Single Mutations in a Nanobody Against a DUF3168 Protein

The starting design is a 120-residue nanobody (VHH) that modelling cannot seat reliably on its target, a DUF3168 domain-containing protein from Burkholderiales. All structures and effects described here come from computational prediction, not from measurement.

Target sequence: MLALEAPLKARLQALPQLTGWAVRMGTEHADRRVVPAADVRCAGASVPDRKSGAVMVAPEWQVTLVLRRGDDAAALLDAAMAAVITSLHNWQPGQQGGRGWEPWSLARITEPLLSDDGLTGYELTFSTGARYMGQQ

Starting nanobody: QGQLVESGGGLVQPGGSLRLSCADAGSISSSLGLGWYRQAPGKERELVARMARGIYTDYADFVKGRFTISRDNAKSTLYLQMNSLKPEDTAMYYCAKTARSSRSKVGVYWGQGTRVTVSA

Backbone model:
């Protein structure tokens, strides 16, 4: 699953609407106090098909857009959210970590849990899937 | 909203240096974000360097310490110092800024680009 971090980072970094944003992967050591930022994590996976032979593993990837409240926040957040959706919905990662990954699909947009009252944002959750071989 | 004009591109040998400039007819200090991007023929546009919140710089992995982004607010100019140039750095180089386009909208503004050719 986490083999998707590198291509995802490169794809988000290429978005010009994120020019003023830090882009950080969940496994990276980074100063997470820097905002505005796009923070990415893999939030686990479902197993929608558990029949014999192979299983479909469907991870959820969260892109959390976080910035400081202020006069520019709504406009920055809306521009960033639209750009991330345009980039990632139906994105085909192809072969990553020895597996073919399904096209990414936006599943939901939620308010993130933030520890600092001065921060606001959106959490965009995308799903994908790959087959994992079990015992035959 | 201001106009961005890149300059400083050209033909150089491998190992050479160039300094790209991006003049903003508006005020670069009022921008919400600043960056350099490049696009080689047949490839997608990619980040080269950006400034976040005016004091943080972020570079693409391929830069590996060879390039430096900077700005001069008094001259309303963004710079990219490029050292140790390689043939794979051959591309059109664009500057971009993020700034308000209206009360409720943010726009990304691009220059026309400057060509860099690194010829072995």
């Amino acid at each position: 699953m986490l083999a998707l971090e590198a291509p995802l980072k490169a794809r988000l970094q290429a978005l010009p609407q994120l020019t003023g944003w830090a882009v950080r992967m969940g496994t990276e050591h980074a100063d997470r106090r820097v905002v505005p930022a796009a923070d990415v994590r893999c939030a686990g996976a479902s197993v929608p098909d558990r029949k014999s032979g192979a299983v479909m593993v469907a991870p959820e990837w969260q892109v959390t857009l976080v910035l400081r409240r202020g006069d520019d926040a709504a406009a920055l957040l809306d521009a960033a959210m639209a750009a991330v959706i345009t980039s990632l919905h139906n994105w085909q990662p192809g072969q990553q970590g020895g597996r073919g990954w399904e096209p990414w699909s936006l599943a939901r947009i939620t308010e993130p849990l933030l520890s600092d009252d001065g921060l606001t944002g959106y959490e965009l959750t995308f799903s994908t899937g790959a087959r994992y071989m079990g015992q035959q | 909203q201001g106009q961005l004009v890149e300059s400083g591109g050209g033909l150089v040998q491998p190992g050479g240096s160039l300094r790209l400039s991006c003049a903003d007819a508006g005020s670069i200090s009022s921008s919400l974000g600043l960056g350099w991007y490049r696009q080689a023929p047949g490839k997608e546009r990619e980040l080269v360097a950006r400034m976040a919140r005016g004091i943080y710089t972020d570079y693409a992995d391929f830069v590996k310490g060879r390039f430096t982004i900077s700005r001069d607010n008094a001259k309303s100019t963004l710079y990219l110092q490029m050292n140790s140039l390689k043939p794979e750095d051959t591309a059109m180089y664009y500057c971009a800024k993020t700034a308000r386009s209206s009360r409720s909208k943010v726009g990304v503004y691009w220059g026309q680009g400057t060509r860099v050719t690194v010829s072995a």

Residues are numbered sequentially along each chain, not by an antibody scheme. Each step makes one mutation in the current lead, the best design up to that point.

Step 1. Against the starting design, Leu32→Tyr in the binder's CDR1 loop likely wins on predicted binding. The nanobody now takes a definite position, with Tyr32 hydrogen-bonding to target Asp72 and lying against both Asp72 and Leu76. Tyrosine plausibly suits this helical patch because it offers a ring for the leucine and a polar group for the neighbouring acid. The variant becomes the current lead.

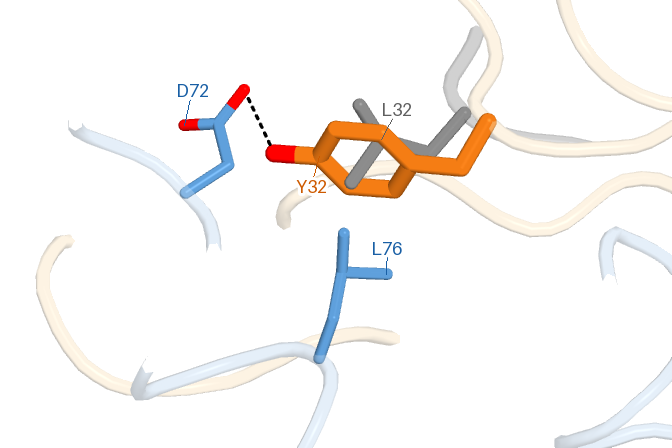
Leu32→Tyr is shown with the old side chain in gray, the new one in orange and target Asp72 and Leu76 in blue. Only one of the repeated predictions is pictured each time, with dashes for its possible hydrogen bonds; the text follows the consensus of the predictions, so the two can differ.

Step 2. Relative to the current lead, Val106→Pro in CDR3 is predicted to bind far worse. Valine rests on target Ala75 and Leu76, whereas the proline variant has no dependable placement. Proline is also nonpolar, but its ring restricts the backbone and may bend the loop away from this patch. Val106 stays.

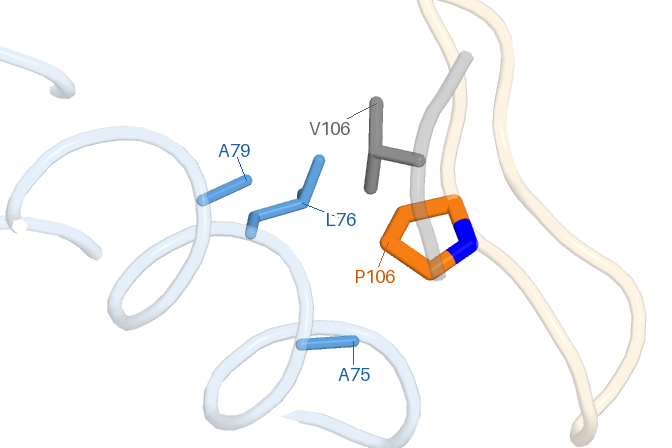
Val106→Pro is shown with target Ala75, Leu76 and Ala79.

Step 3. Introduced into this binder, Tyr32→Gln is a large setback for modelled binding. The arrangement in which tyrosine meets target Asp72 and Leu76 gives way to an uncertain one. Glutamine can donate a hydrogen bond, so that ability alone appears insufficient without the ring.

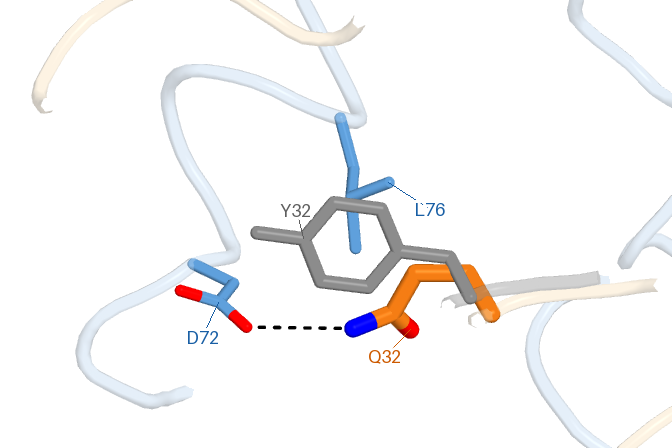
Tyr32→Gln is shown with target Asp72 and Leu76.

Step 4. The modelled complex suggests that Asp58→His in CDR2 loosens binding compared with the current lead. Aspartate only grazes target Gln13, while histidine lies against it and forms a hydrogen bond. These added contacts do not explain the loss, and Asp58 is retained.

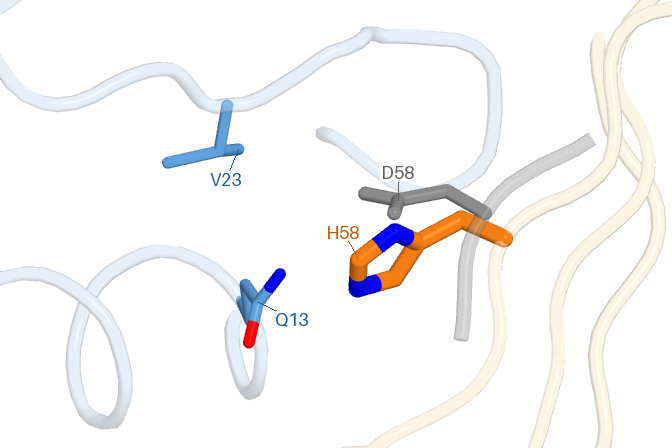
Asp58→His is shown with target Gln13 and Val23.

Step 5. If Gly33→Ala in CDR1 is tested, it is expected to come out far behind the current lead. Glycine sits just within reach of target loop residues Thr19 and Gly20, and with alanine the docking becomes unreliable. There may be no room for even a methyl group, or the binder may need a backbone shape that favours glycine.

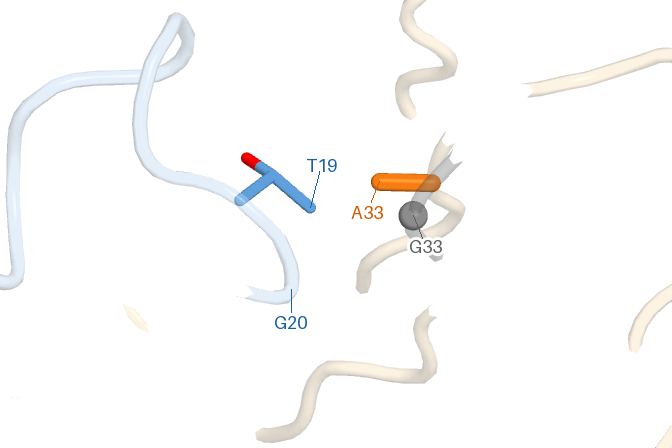
Gly33→Ala is shown with target Thr19 and Gly20.

Step 6. Against the current lead, Val106→Ser loses heavily on predicted binding. Without valine against target Ala75 and Leu76, no trustworthy complex emerges. Serine lacks proline's backbone restriction but is small and polar, so the two results together suggest a need for nonpolar bulk on an ordinary backbone.

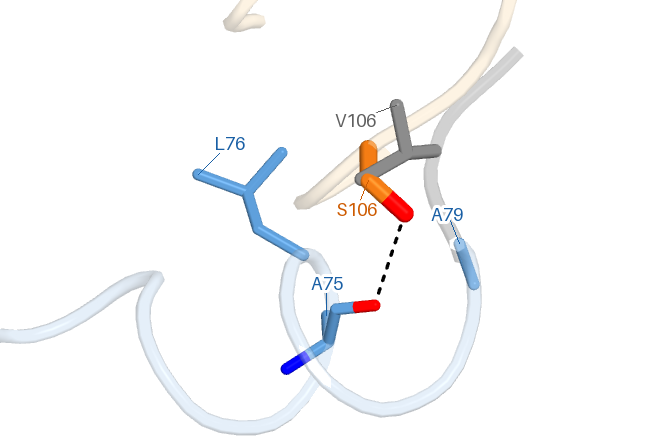
Val106→Ser is shown with target Ala75, Leu76 and Ala79.

Step 7. Relative to the current lead, Gly35→Thr at the end of CDR1 is computed to bind far worse. Glycine lightly brushes target Thr19, and the threonine variant cannot be placed with confidence. A branched side chain may crowd the target loop or nearby binder residues, so Gly35 remains.

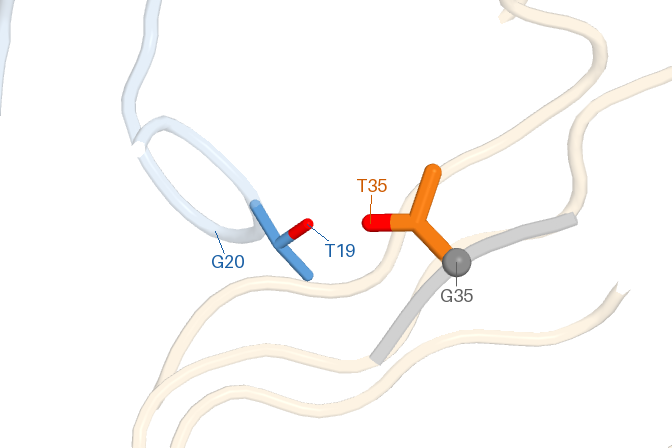
Gly35→Thr is shown with target Thr19 and Gly20.

Step 8. In this binder, Gly33→His is a severe setback for predicted binding. The light contact with target Thr19 and Gly20 is again replaced by an unsettled model. If alanine is already too large here, an imidazole ring would be harder still to accommodate.

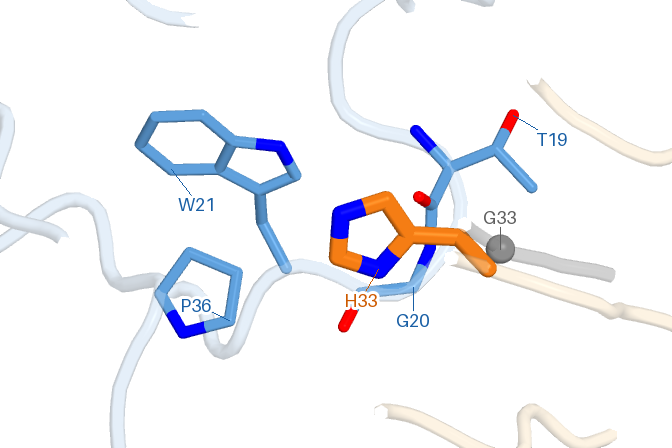
Gly33→His is shown with target Thr19, Gly20, Trp21 and Pro36.

Step 9. The model suggests that Tyr32→Trp weakens binding relative to the current lead. Like tyrosine, tryptophan hydrogen-bonds to target Asp72 and covers Asp72 and Leu76. The preserved docking supports the value of an aromatic ring with a donor group, although the contacts do not reveal why tyrosine does better. Tyr32 is kept.

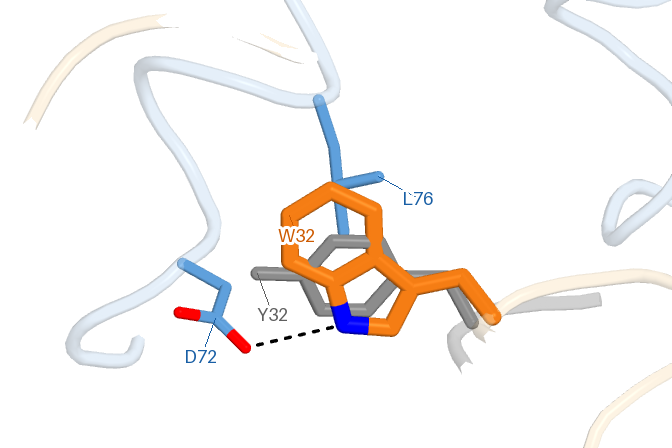
Tyr32→Trp is shown with target Asp72 and Leu76.

Step 10. On testing, Gly33→Thr would be expected to fall far behind the current lead. Glycine's close approach to target Thr19 and Gly20 is exchanged for an ill-defined complex. Alanine, histidine and threonine differ widely in chemistry, which suggests that the difficulty lies in having a side chain at all.

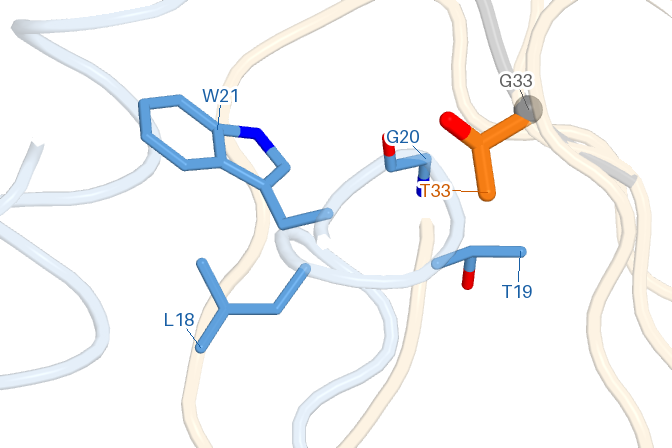
Gly33→Thr is laid onto the earlier design's pose, with target Leu18, Thr19, Gly20 and Trp21.

Step 11. Against the current lead, Tyr32→Asn loses by a wide margin in predicted binding. The nanobody no longer has a clear seat at target Asp72 and Leu76. Asparagine is a shorter amide than glutamine and presumably also lacks the surface needed to cover the leucine.

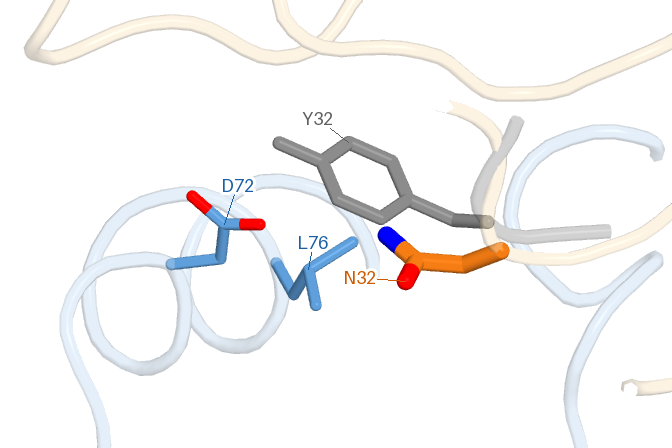
Tyr32→Asn is shown with target Asp72 and Leu76.

Step 12. Relative to the current lead, Tyr32→Lys is predicted to bind much more weakly. Lysine could in principle pair with target Asp72, yet no reliable complex appears. A flexible, positively charged chain seems a poor substitute for a rigid ring across Asp72 and Leu76.

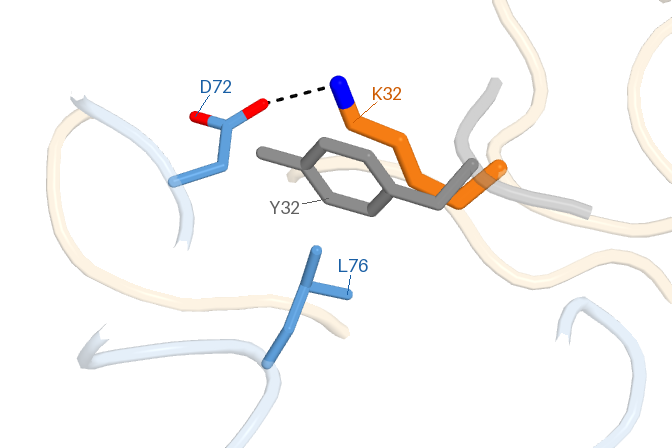
Tyr32→Lys is shown with target Asp72 and Leu76.

Step 13. Introduced into CDR2, Ala52→Ile is a large improvement for modelled binding. Alanine meets only target Gly20, while isoleucine also reaches Trp21, Ala22 and Val34. Nearby, binder Arg53 gains a hydrogen bond to the backbone of target Val35 and settles against Pro36, although binder Tyr56 loses its contact with target Ala22. The larger hydrophobic side chain probably fills space that alanine leaves empty. This variant, carrying Tyr32 and Ile52, becomes the current lead.

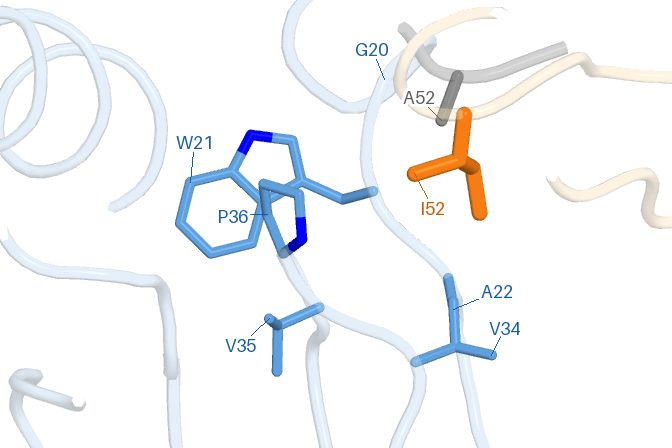
Ala52→Ile is shown with target Gly20, Trp21, Ala22, Val34, Val35 and Pro36.

Step 14. The modelled complex suggests that Thr98→Val in CDR3 tightens binding over the current lead. Threonine presses against target Gln17, whereas valine only skims Pro16, Gln17 and Thr19. Binder Arg100 also gains a hydrogen bond to the backbone of target Asp71. Exchanging a hydroxyl for a methyl preserves the branched shape and may let CDR3 settle differently, so the benefit could be indirect. Val98 joins the current lead.

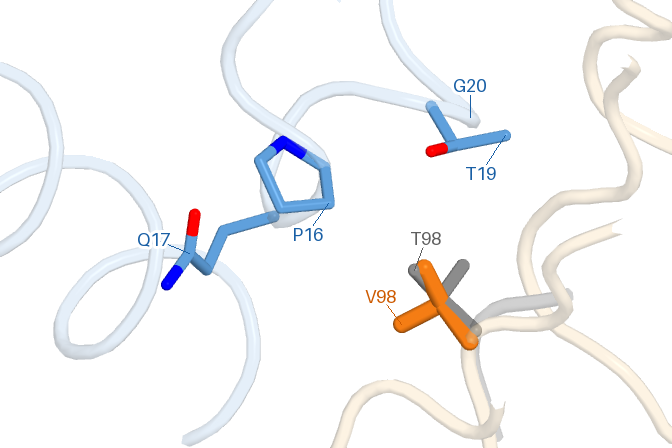
Thr98→Val is shown with target Pro16, Gln17, Thr19 and Gly20.

Step 15. If Tyr32→Glu is tested, it is predicted to trail the current lead by a long way. The ring that engages target Asp72 and Leu76 is gone, and the docking is uncertain. Repulsion from Asp72 may contribute, but neutral and positive replacements also fare badly, making loss of the ring the likelier common cause.

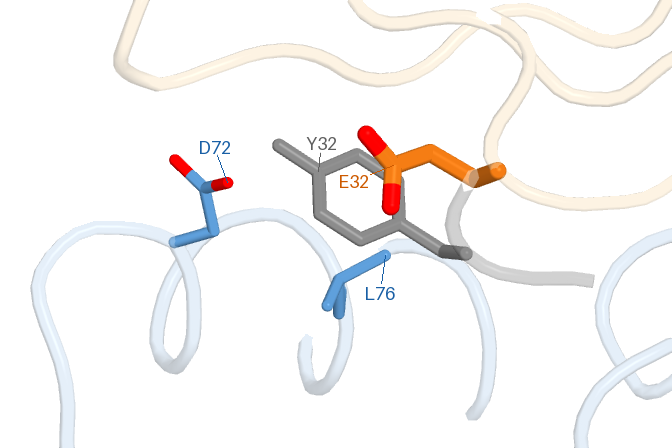
Tyr32→Glu is shown with target Asp72 and Leu76.

Step 16. Against the current lead, which now includes Ile52 and Val98, Gly33→Ala again loses heavily on predicted binding. Glycine still lies at the edge of target Thr19 and Gly20, and alanine again leaves the placement unresolved. Gains elsewhere apparently do not relax this constraint, and Gly33 stays.

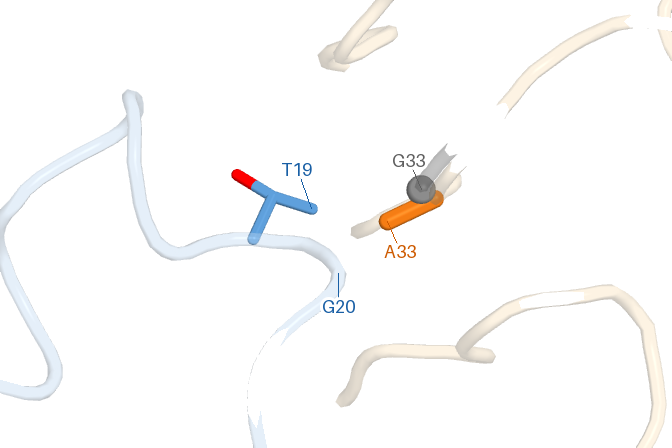
Gly33→Ala is laid onto the earlier design's pose, with target Thr19 and Gly20.

The best design overall is that of step 14, combining Leu32→Tyr, Ala52→Ile and Thr98→Val. It is predicted to bind far better than the start, and its interface is modelled with confidence.

Final nanobody: QGQLVESGGGLVQPGGSLRLSCADAGSISSSYGLGWYRQAPGKERELVARMIRGIYTDYADFVKGRFTISRDNAKSTLYLQMNSLKPEDTAMYYCAKVARSSRSKVGVYWGQGTRVTVSA

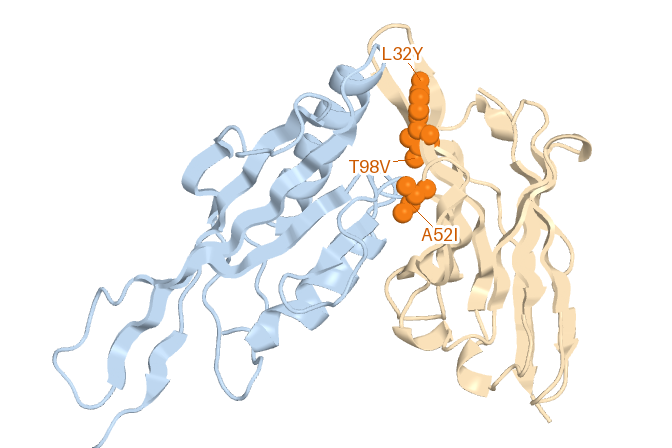
The final complex shows the target in pale blue and the binder in pale orange, with the mutated side chains Tyr32, Ile52 and Val98 as orange spheres.

On the target's helical patch at Asp72, Ala75 and Leu76, the predictions favour nonpolar cover with polar partners for the acid. Binder position 32 does best with an aromatic hydrogen-bond donor, tyrosine ahead of tryptophan, and position 106 with valine. Binder Arg100 adds a salt bridge to target Asp72 and a hydrogen bond to the backbone of Asp71.

Around target Gly20 to Ala22, the models favour the hydrophobic bulk of isoleucine at binder position 52. Beside it, binder Arg50 hydrogen-bonds to the target backbone at Leu18 and Trp21, Arg53 does so at Val35, and binder Tyr56 rests on target Val34. In CDR3, valine is preferred to threonine at position 98, and Val108 covers target Pro16 and Gln17. The framework also takes part: Tyr37 meets target Ala14 and Thr19, Leu47 meets Gln13, and Trp110 meets Pro16. For positions never mutated, these roles rest on modelled contacts alone.

The predictions argue against non-aromatic residues at binder position 32, proline or serine at 106, histidine at 58, and adding side chains at Gly33 or Gly35. Those glycines make very little contact, yet every replacement tried is costly, so the favoured binder keeps both where it passes the target loop at Thr19.